Target, an ASCH domain-containing protein from Betaproteobacteria: MSWKLALPLWIRRLTLGTARYRWERVEDTPDEPAPGVIYLIGDGPEAWSAAMVCPCGCEALVSLSLIPTDRPRWKASVSPAGEISLHPSVWRKRGCRSHYSVVRGKIVWARGRARAPD
Starting binder, a minibinder of 87 residues and the first parent: MKLKPFKSQEEAVEETVKFFEEHPEELKSKKAKKFLKLLEKWKEGKASYEEVQEFIRKLMKNPKRRKVFKELFLKLMNFINRQLYEQ

Folding the sequences together gives this model.
């Protein structure tokens, strides 16, 4: 039995919600995406999608368009220190309905954790 | 050429099926056949937007398929994202 996979939601939420997120440039989403990593997916120099395990701890994969003409769409930026940000906020209509921004590697919750899934 | 967003789930399914029919090499694959069946379930309300999105990600892992289908799959992902995220 894998007790690590059965950790309470509040522990997973605390861990993921306070981590400093890394980023990786990849051509496709990994089969087992690592929590705490934002994957920038694309062919060659341009990424067209950003994906991450939802920081609320629900285990859903969040998949965001970086394509400028899409609506909705997001921008990914990396500071000189290598810290990733995503703009605008992520606000899910379904599932956990979490609402947050990614600012220099940190999750900034829009309304605290009132909307996190149970 | 700039692709116009799908306006409806029905249009998205119809255009996707049409695109696969124009690429019969892909219709030989078991994954392509499973995807088309998933799209029928999706149209009938028997599959979720998230299920379709996940299957598209799996389909895009194949480099040869991605080269041919990239624009279509990204257009589908955008349509689905309009349903999953607030602007």
């Amino acid at each position: 039995m894998s007790w690590k996979l059965a950790l309470p939601l509040w522990i997973r939420r605390l861990t993921l919600g306070t981590a400093r997120y890394r980023w990786e440039r990849v051509e496709d989403t990994p089969d087992e995406p690592a929590p705490g990593v934002i994957y920038l997916i694309g062919d060659g120099p341009e990424a067209w999608s950003a994906a991450m395990v939802c920081p609320c701890g629900c285990e859903a994969l969040v998949s965001l368009s970086l394509i400028p003409t899409d609506r909705p769409r997001w921008k990914a930026s990396v500071s000189p220190a290598g810290e990733i940000s995503l703009h605008p906020s992520v606000w899910r209509k379904r599932g956990c309905r979490s609402h947050y921004s990614v600012v220099r590697g940190k999750i900034v919750w829009a309304r605290g954790r009132a909307r996190a899934p149970d | 050429m700039k692709l116009k967003p799908f306006k409806s789930q029905e249009e998205a399914v119809e255009e996707t099926v049409k695109f696969f029919e124009e690429h019969p090499e892909e219709l030989k694959s078991k994954k392509a056949k499973k995807f088309l069946k998933l799209l029928e379930k999706w149209k009938e309300g028997k599959a979720s937007y998230e299920e379709v999105q996940e299957f598209i990600r799996k389909l895009m892992k194949n480099p040869k398929r991605r080269k041919v289908f990239k624009e279509l799959f990204l257009k589908l992902m955008n349509f689905i994202n309009r349903q999953l995220y607030e602007q």

## The site

Q: Where does the binder sit, and what does the target offer there?

A: The binder uses helix 4, helix 5 and the short tail after helix 5. The target offers acidic loop residues (Asp28, Asp31, Asp43), a strand face with Trp48 and Leu61 to Ser65, and two loops, Arg71 to Trp74 and Pro88 to Arg94. Binder Lys61 and Arg66 pair with the acids, Leu74 packs on Trp48 and Ile67, and Tyr85 reaches Val62, Leu64, Trp74, Val90 and Arg92. The tail's backbone bonds to that of target Trp91 and Lys93.

Q: How are the effects known?

A: Structures and outcomes are all computed, not measured: each reported effect rests on an interface score from a structure prediction model.

## Asn81→Val / Glu86→Met

Q: If you have time, could you check for me whether Asn81→Val/Glu86→Met gives the target a stronger partner than the parent?

A: No, an equivalent one is predicted, and the parent stays. On helix 5, Asn81 bonds to the backbone of target Ser63 and packs on Pro72; Val81 loses the bond but packs on Pro72 and Trp74. In the tail, Met86 keeps Glu86's contacts with Trp91 and Lys93. Nonpolar packing may offset the lost hydrogen bond.

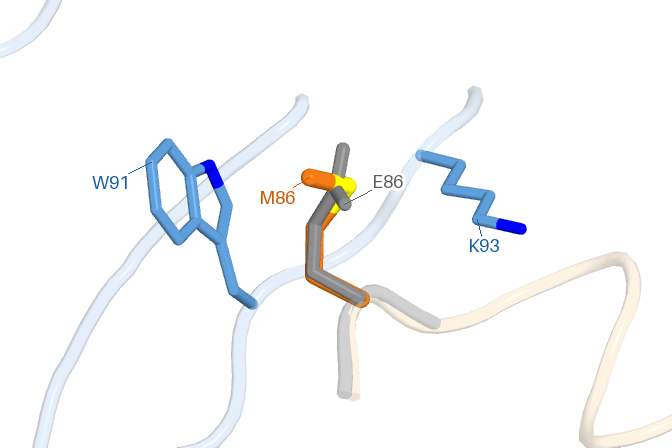
Glu86→Met in close-up, with the old side chain gray, the new one orange, and target residues Trp91 and Lys93 blue. Each close-up shows one of several predicted models, with close polar atoms joined by dashes; the discussion ignores those that don't recur across predictions.

## Arg82→Asp / Tyr85→Gln

Q: If Arg82→Asp/Tyr85→Gln were adopted, would it be worth keeping for binding purposes?

A: No, binding is predicted to decline greatly, and the parent stays. In the parent, Arg82 on helix 5 packs on target Arg71 and Pro72, while Tyr85 in the tail packs on five residues and bonds to the Ser63 backbone. The model finds no reliable placement for the candidate, so its contacts can't be compared. Asp82 would put a negative charge where a positive one was, and Gln85 lacks an aromatic ring; either could contribute.

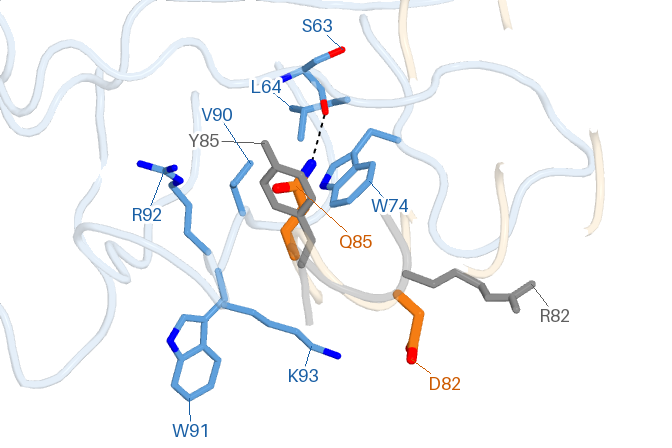
Tyr85→Gln and Arg82→Asp in close-up, with target residues including Ser63, Leu64, Trp74, Arg92 and Lys93.

## Arg66→Met / Gln87→Met

Q: Is the Arg66→Met/Gln87→Met variant predicted to bind the target more strongly?

A: No, it appears to bind more weakly, and the parent stays. Arg66, on helix 5, forms salt bridges with target Asp28 and Asp43; Met66 has no lasting contact. At the end of the tail, Met87 still packs on Pro72, though binder Arg82 loses its own packing there. The likelier cause is the lost charge at 66, since Met can't pair with an acid.

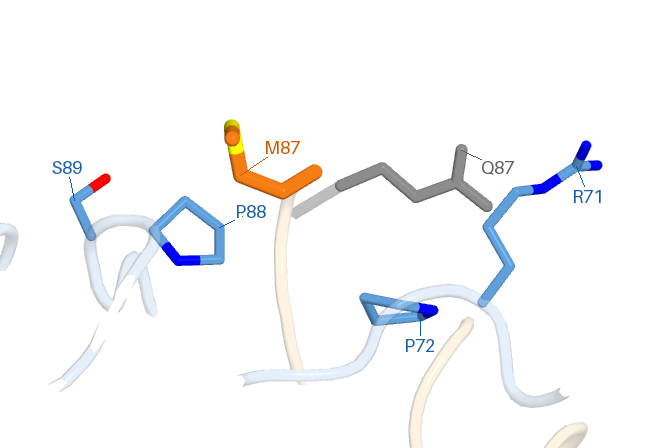
Gln87→Met in close-up, with target residues Arg71, Pro72, Pro88 and Ser89.

## Leu84→Trp / Glu86→Leu

Q: Could you give me your best estimate of whether Leu84→Trp/Glu86→Leu strengthens, weakens or preserves binding to the target?

A: Weakens it greatly, by this computed estimate, so the parent stays. Leu84, at the end of helix 5, packs on target Arg94 and bonds backbone to backbone with Lys93; Glu86 does the same with Trp91 and packs on Trp91 and Lys93. The candidate has no dependable modelled pose. Trp84 is much larger than Leu and may not fit, but the pair can't be separated.

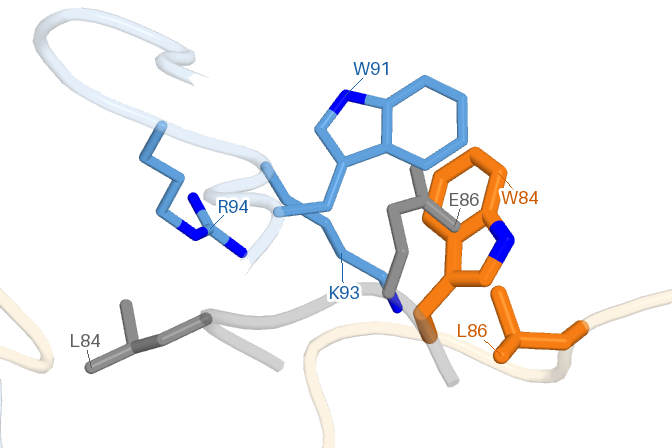
Leu84→Trp and Glu86→Leu, laid onto the earlier design's pose, with target residues Trp91, Lys93 and Arg94.

## Lys2→Arg / Tyr85→Lys

Q: If you have time, could you check for me whether Lys2→Arg/Tyr85→Lys gives the target a stronger partner than the parent?

A: No, a much weaker one is predicted, and the parent stays. Lys2, in a loop near the start of the chain, has no lasting target contact, and its charge is kept. Tyr85 has the broad contact with Val62, Leu64, Trp74, Val90 and Arg92. The pose is again unreliable. Tyr85→Lys is the likelier cause, as it swaps an aromatic ring for a charge beside nonpolar residues and Arg92.

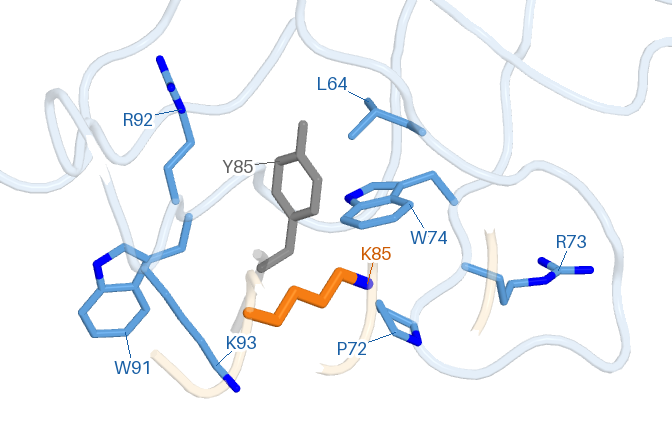
Tyr85→Lys, laid onto the earlier design's pose, with target residues including Leu64, Trp74, Trp91 and Arg92.

## Arg66→Val / Leu74→Asn

Q: If Arg66→Val/Leu74→Asn were adopted, would it be worth keeping for binding purposes?

A: No, binding is predicted to decline greatly, and the parent stays. Val66 loses both salt bridges to target Asp28 and Asp43. Leu74, also on helix 5, packs on Trp48 and Ile67, but Asn74 only grazes Ile67. Binder Lys70 also leaves Trp48. New contacts from binder Arg57 and Gln87 don't make up for this. Losing a charge and a nonpolar side chain together plausibly costs more than either alone.

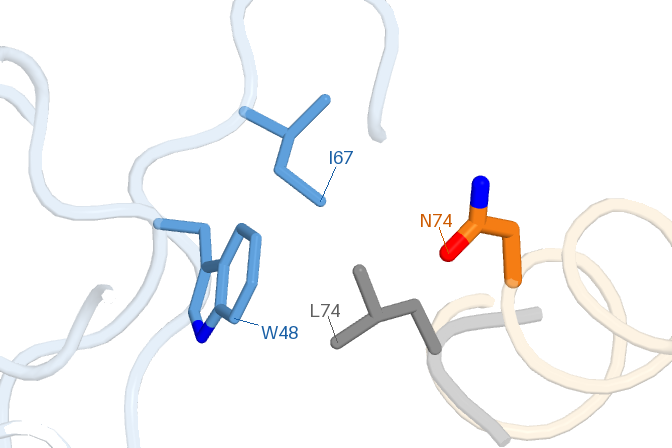
Leu74→Asn in close-up, with target residues Trp48 and Ile67.

## Leu74→Ile / Arg82→His

Q: Is the Leu74→Ile/Arg82→His variant predicted to bind the target more strongly?

A: No, it appears to bind far more weakly, and the parent stays. Ile74 leaves Trp48 and only grazes Ile67, though it is as nonpolar as Leu, so side-chain shape may matter here. His82 keeps Pro72 but loses Arg71 and the backbone bond to Lys93. Binder Lys61 also drops its bond to the Thr29 backbone. The two substitutions can't be told apart.

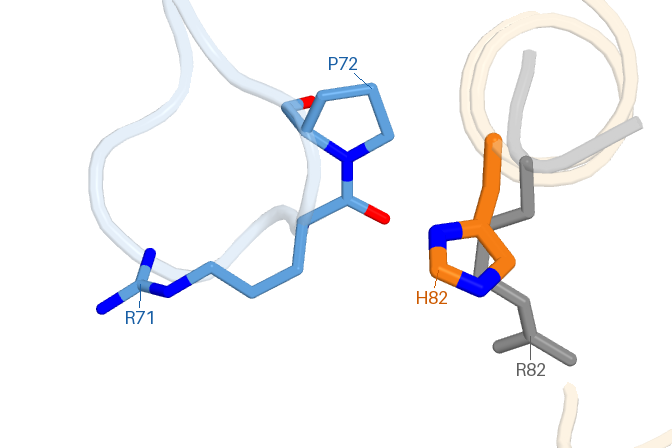
Arg82→His in close-up, with target residues Arg71 and Pro72.

## Arg82→Tyr / Glu86→Ile

Q: Could you give me your best estimate of whether Arg82→Tyr/Glu86→Ile strengthens, weakens or preserves binding to the target?

A: Weakens it, by this computed estimate, so the parent stays. Tyr82 keeps Pro72 and the backbone bond to Lys93 but no longer packs on target Arg71. Ile86 keeps all of Glu86's contacts, and binder Asn78 gains a bond to the Arg71 backbone. So little is lost that the contacts hardly explain the result.

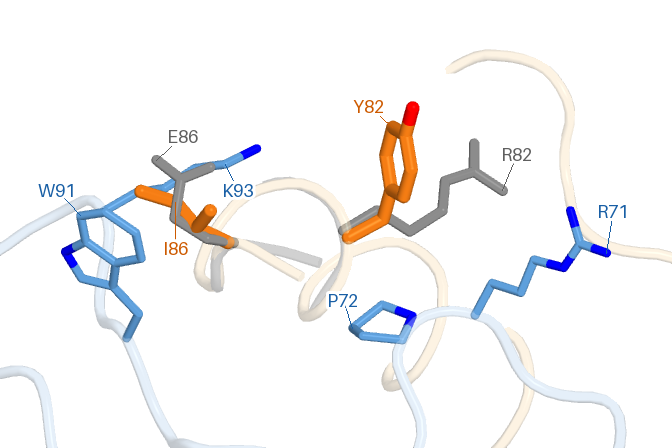
Arg82→Tyr and Glu86→Ile in close-up, with target residues Arg71, Pro72, Trp91 and Lys93.

## Arg57→Gln / Leu84→Phe

Q: If you have time, could you check for me whether Arg57→Gln/Leu84→Phe gives the target a stronger partner than the parent?

A: No, a much weaker one is predicted, and the parent stays. On helix 4, Arg57 packs on target Leu61, while Gln57 makes only slight contact with Thr29, Leu61 and Ser63. Phe84 keeps Leu84's contacts with Lys93 and Arg94, yet binder Tyr49 loses Arg94. The bulkier Phe may crowd its neighbors, but this pair doesn't prove it.

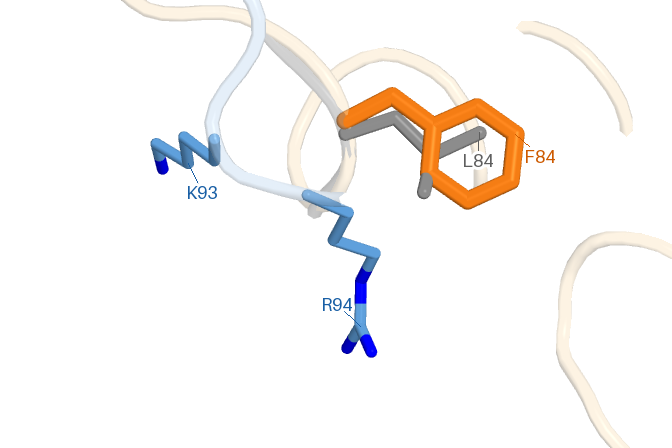
Leu84→Phe in close-up, with target residues Lys93 and Arg94.

## Lys61→Arg / Asn78→Asp

Q: If Lys61→Arg/Asn78→Asp were adopted, would it be worth keeping for binding purposes?

A: No, binding is predicted to decline greatly, and the parent stays. Lys61, on helix 4, pairs with target Asp28 and Asp31 and bonds to the Thr29 backbone; Arg61 keeps only Asp31. On helix 5, Asp78 still packs on target Asp70, but now with like charges close together, which should repel. Either change could contribute.

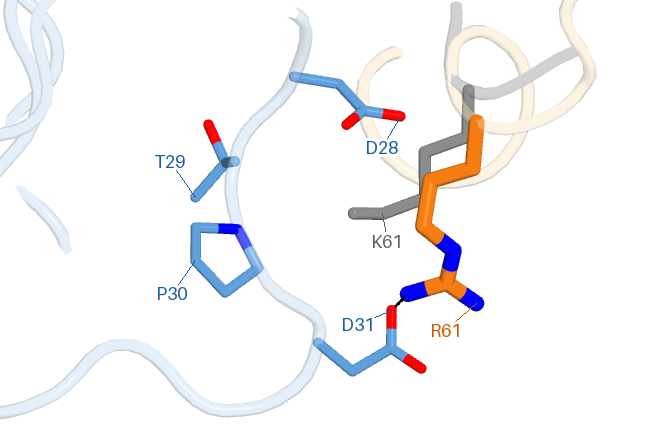
Lys61→Arg in close-up, with target residues Asp28, Thr29, Pro30 and Asp31.

## Arg66→Lys / Leu84→Gln

Q: Is the Arg66→Lys/Leu84→Gln variant predicted to bind the target more strongly?

A: No, it appears to bind far more weakly, and the parent stays. Lys66 keeps the positive charge and its bridge to target Asp28 but loses Asp43. Gln84 keeps the backbone pairing with Lys93 but not the packing on Arg94. Binder Lys61 and Lys70 lose contacts too. Polar Gln is a poorer packing residue than Leu, which may be part of the cost.

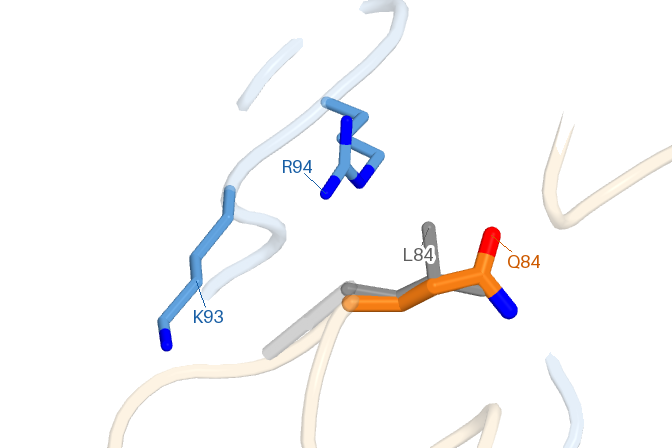
Leu84→Gln in close-up, with target residues Lys93 and Arg94.

## Arg66→Trp / Asn81→His

Q: Could you give me your best estimate of whether Arg66→Trp/Asn81→His strengthens, weakens or preserves binding to the target?

A: Weakens it greatly, by this computed estimate, so the parent stays. The parent has Arg66 bridging target Asp28 and Asp43, and Asn81 bonding to the Ser63 backbone and packing on Pro72. The candidate's pose can't be trusted, so the new contacts are unknown. Trp66 can't form a salt bridge, a plausible part of the loss.

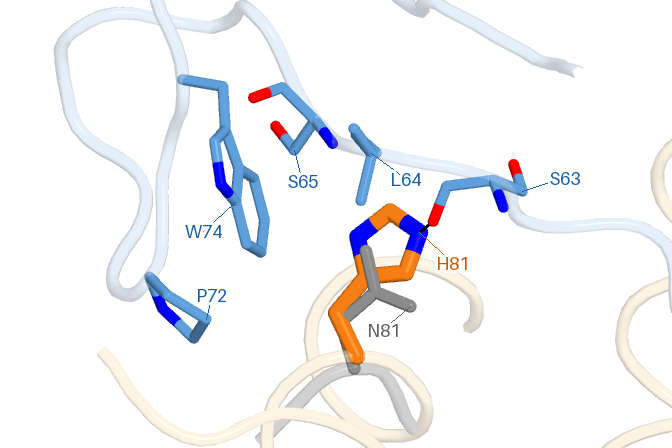
Asn81→His in close-up, with target residues Ser63, Leu64, Ser65, Pro72 and Trp74.

## Glu50→Ala / Leu74→Ile

Q: If you have time, could you check for me whether Glu50→Ala/Leu74→Ile gives the target a stronger partner than the parent?

A: No, a much weaker one is predicted, and the parent stays. Glu50, on helix 4, only grazes target Arg94, and Ala50 makes no lasting contact. Ile74 loses both Trp48 and Ile67. Binder Lys61 and Arg66 also give up contacts with the acidic loops. Losing the nonpolar packing at 74 looks the larger change, though Glu50's opposite charge to Arg94 may count as well.

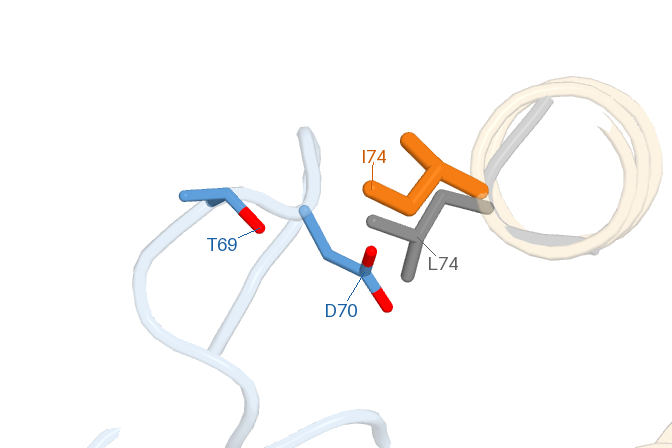
Leu74→Ile, with the old binder laid onto the new pose and target residues Thr69 and Asp70.

## Glu25→Lys / Glu86→Arg

Q: If Glu25→Lys/Glu86→Arg were adopted, would it be worth keeping for binding purposes?

A: Yes, binding is predicted to improve, and this candidate becomes the parent. Position 25, on helix 2, has no lasting target contact before or after. Arg86 keeps the backbone pairing with target Trp91 and the packing on Trp91 and Lys93, while binder Arg66 gains packing on Trp48. The contacts at 86 are unchanged in kind, so they don't explain the gain or show which substitution brings it.

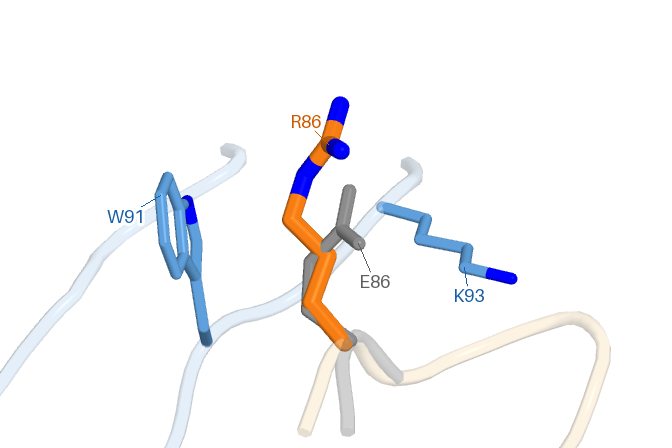
Glu86→Arg in close-up, with target residues Trp91 and Lys93.

## Arg57→Met / Tyr85→Lys

Q: Is the Arg57→Met/Tyr85→Lys variant predicted to bind the target more strongly?

A: No, it appears to bind far more weakly, and the parent stays. In this parent, Arg57 packs on target Thr29 and Leu61, and Tyr85 holds its wide contact around Trp74. The candidate has no settled pose. Lys85 again replaces an aromatic ring with a charge, a likely cause; the effect of Met57 can't be read from this pair.

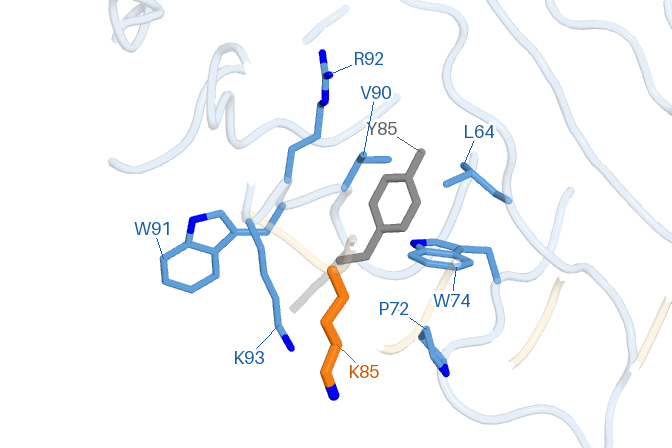
Tyr85→Lys, laid onto the earlier design's pose, with target residues including Leu64, Trp74, Val90 and Arg92.

## Leu84→Phe / Gln87→His

Q: Could you give me your best estimate of whether Leu84→Phe/Gln87→His strengthens, weakens or preserves binding to the target?

A: Weakens it greatly, by this computed estimate, so the parent stays. Phe84 again keeps Leu84's contacts. Gln87 packs on target Pro72 and Pro88 and bonds to the Arg73 backbone, whereas His87 only grazes Pro72. Binder Lys61, Arg66 and Asn81 each lose a contact as well. Phe's extra bulk may disturb the fit, but His87 could share the blame.

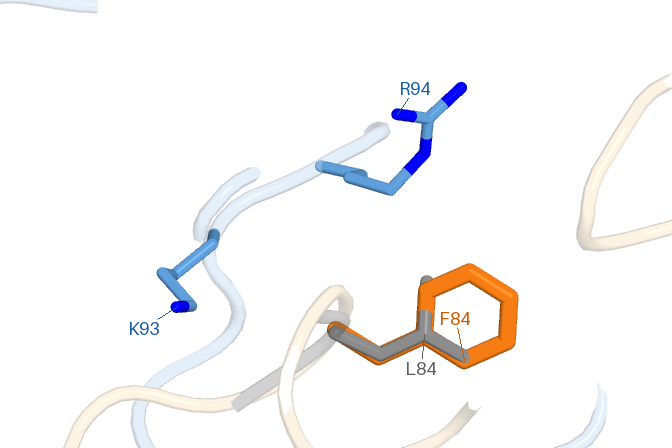
Leu84→Phe in close-up, with target residues Lys93 and Arg94.

## Glu21→Lys / Arg57→Leu

Q: If you have time, could you check for me whether Glu21→Lys/Arg57→Leu gives the target a stronger partner than the parent?

A: Yes, a stronger partner is predicted, and this candidate becomes the parent. Position 21, on helix 1, has no lasting target contact before or after. Leu57 keeps the packing on target Thr29 but loses Leu61. With one contact fewer, the contacts don't explain the gain, and the pair leaves open which substitution matters.

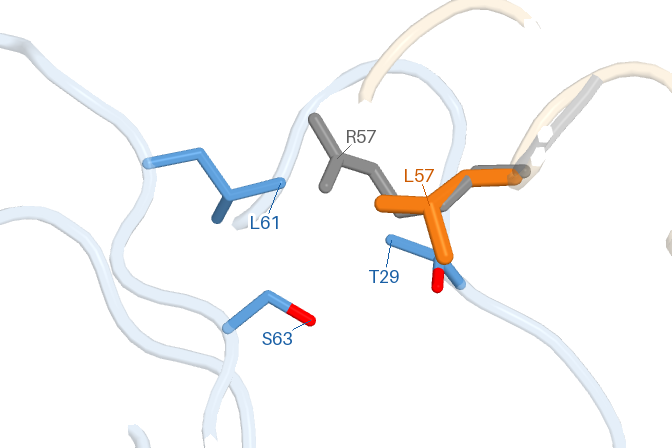
Arg57→Leu in close-up, with target residues Thr29, Leu61 and Ser63.

## The best design

Q: Which design comes out best?

A: The last parent, which carries Glu21→Lys, Glu25→Lys, Arg57→Leu and Glu86→Arg. It is predicted to bind far more strongly than the starting binder, in a confidently modelled pose.

Final binder: MKLKPFKSQEEAVEETVKFFKEHPKELKSKKAKKFLKLLEKWKEGKASYEEVQEFILKLMKNPKRRKVFKELFLKLMNFINRQLYRQ

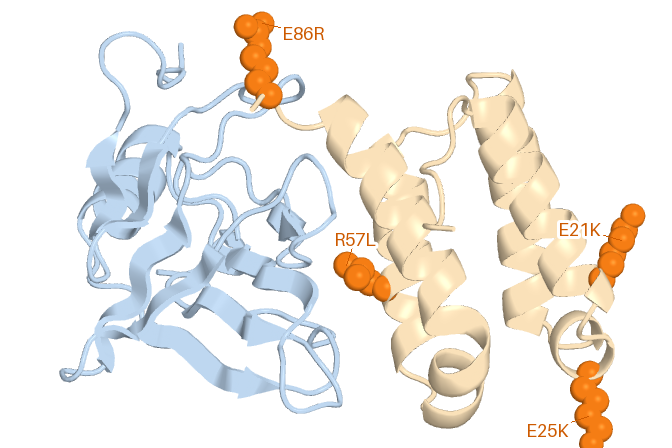
The whole final complex, with the target pale blue, the binder pale orange, and the side chains that differ from the start as orange spheres.

## What this target wants from a binder

Q: Which positions carry the interface, and what does each need?

A: The predictions favor Tyr at 85, an aromatic ring among target Leu64, Trp74 and Val90; Gln and Lys both go with large losses. They favor Leu at 84 and 74, where every replacement tried, even a nonpolar one, comes with a large loss. They favor Arg at 66, facing Asp28 and Asp43: Met, Val, Trp and even Lys all accompany losses. Lys61 and Arg82 also look worth keeping, though each was only changed alongside another residue.

Q: Where is there room to change, and what is best avoided?

A: Position 86 accepts Met without loss in one pair and Arg with a gain in another, perhaps because its backbone does the pairing with Trp91. Position 57 accepts Leu in a winning pair, and 81 accepts Val in a neutral one. Lys at 21 and 25, away from the interface, also appears only in winning pairs. Best avoided are uncharged side chains facing the target's acids, a negative charge near Asp70, and polar or charged replacements for Tyr85 or Leu74. Because every candidate joins two substitutions, each of these lessons is a lean, not a proof.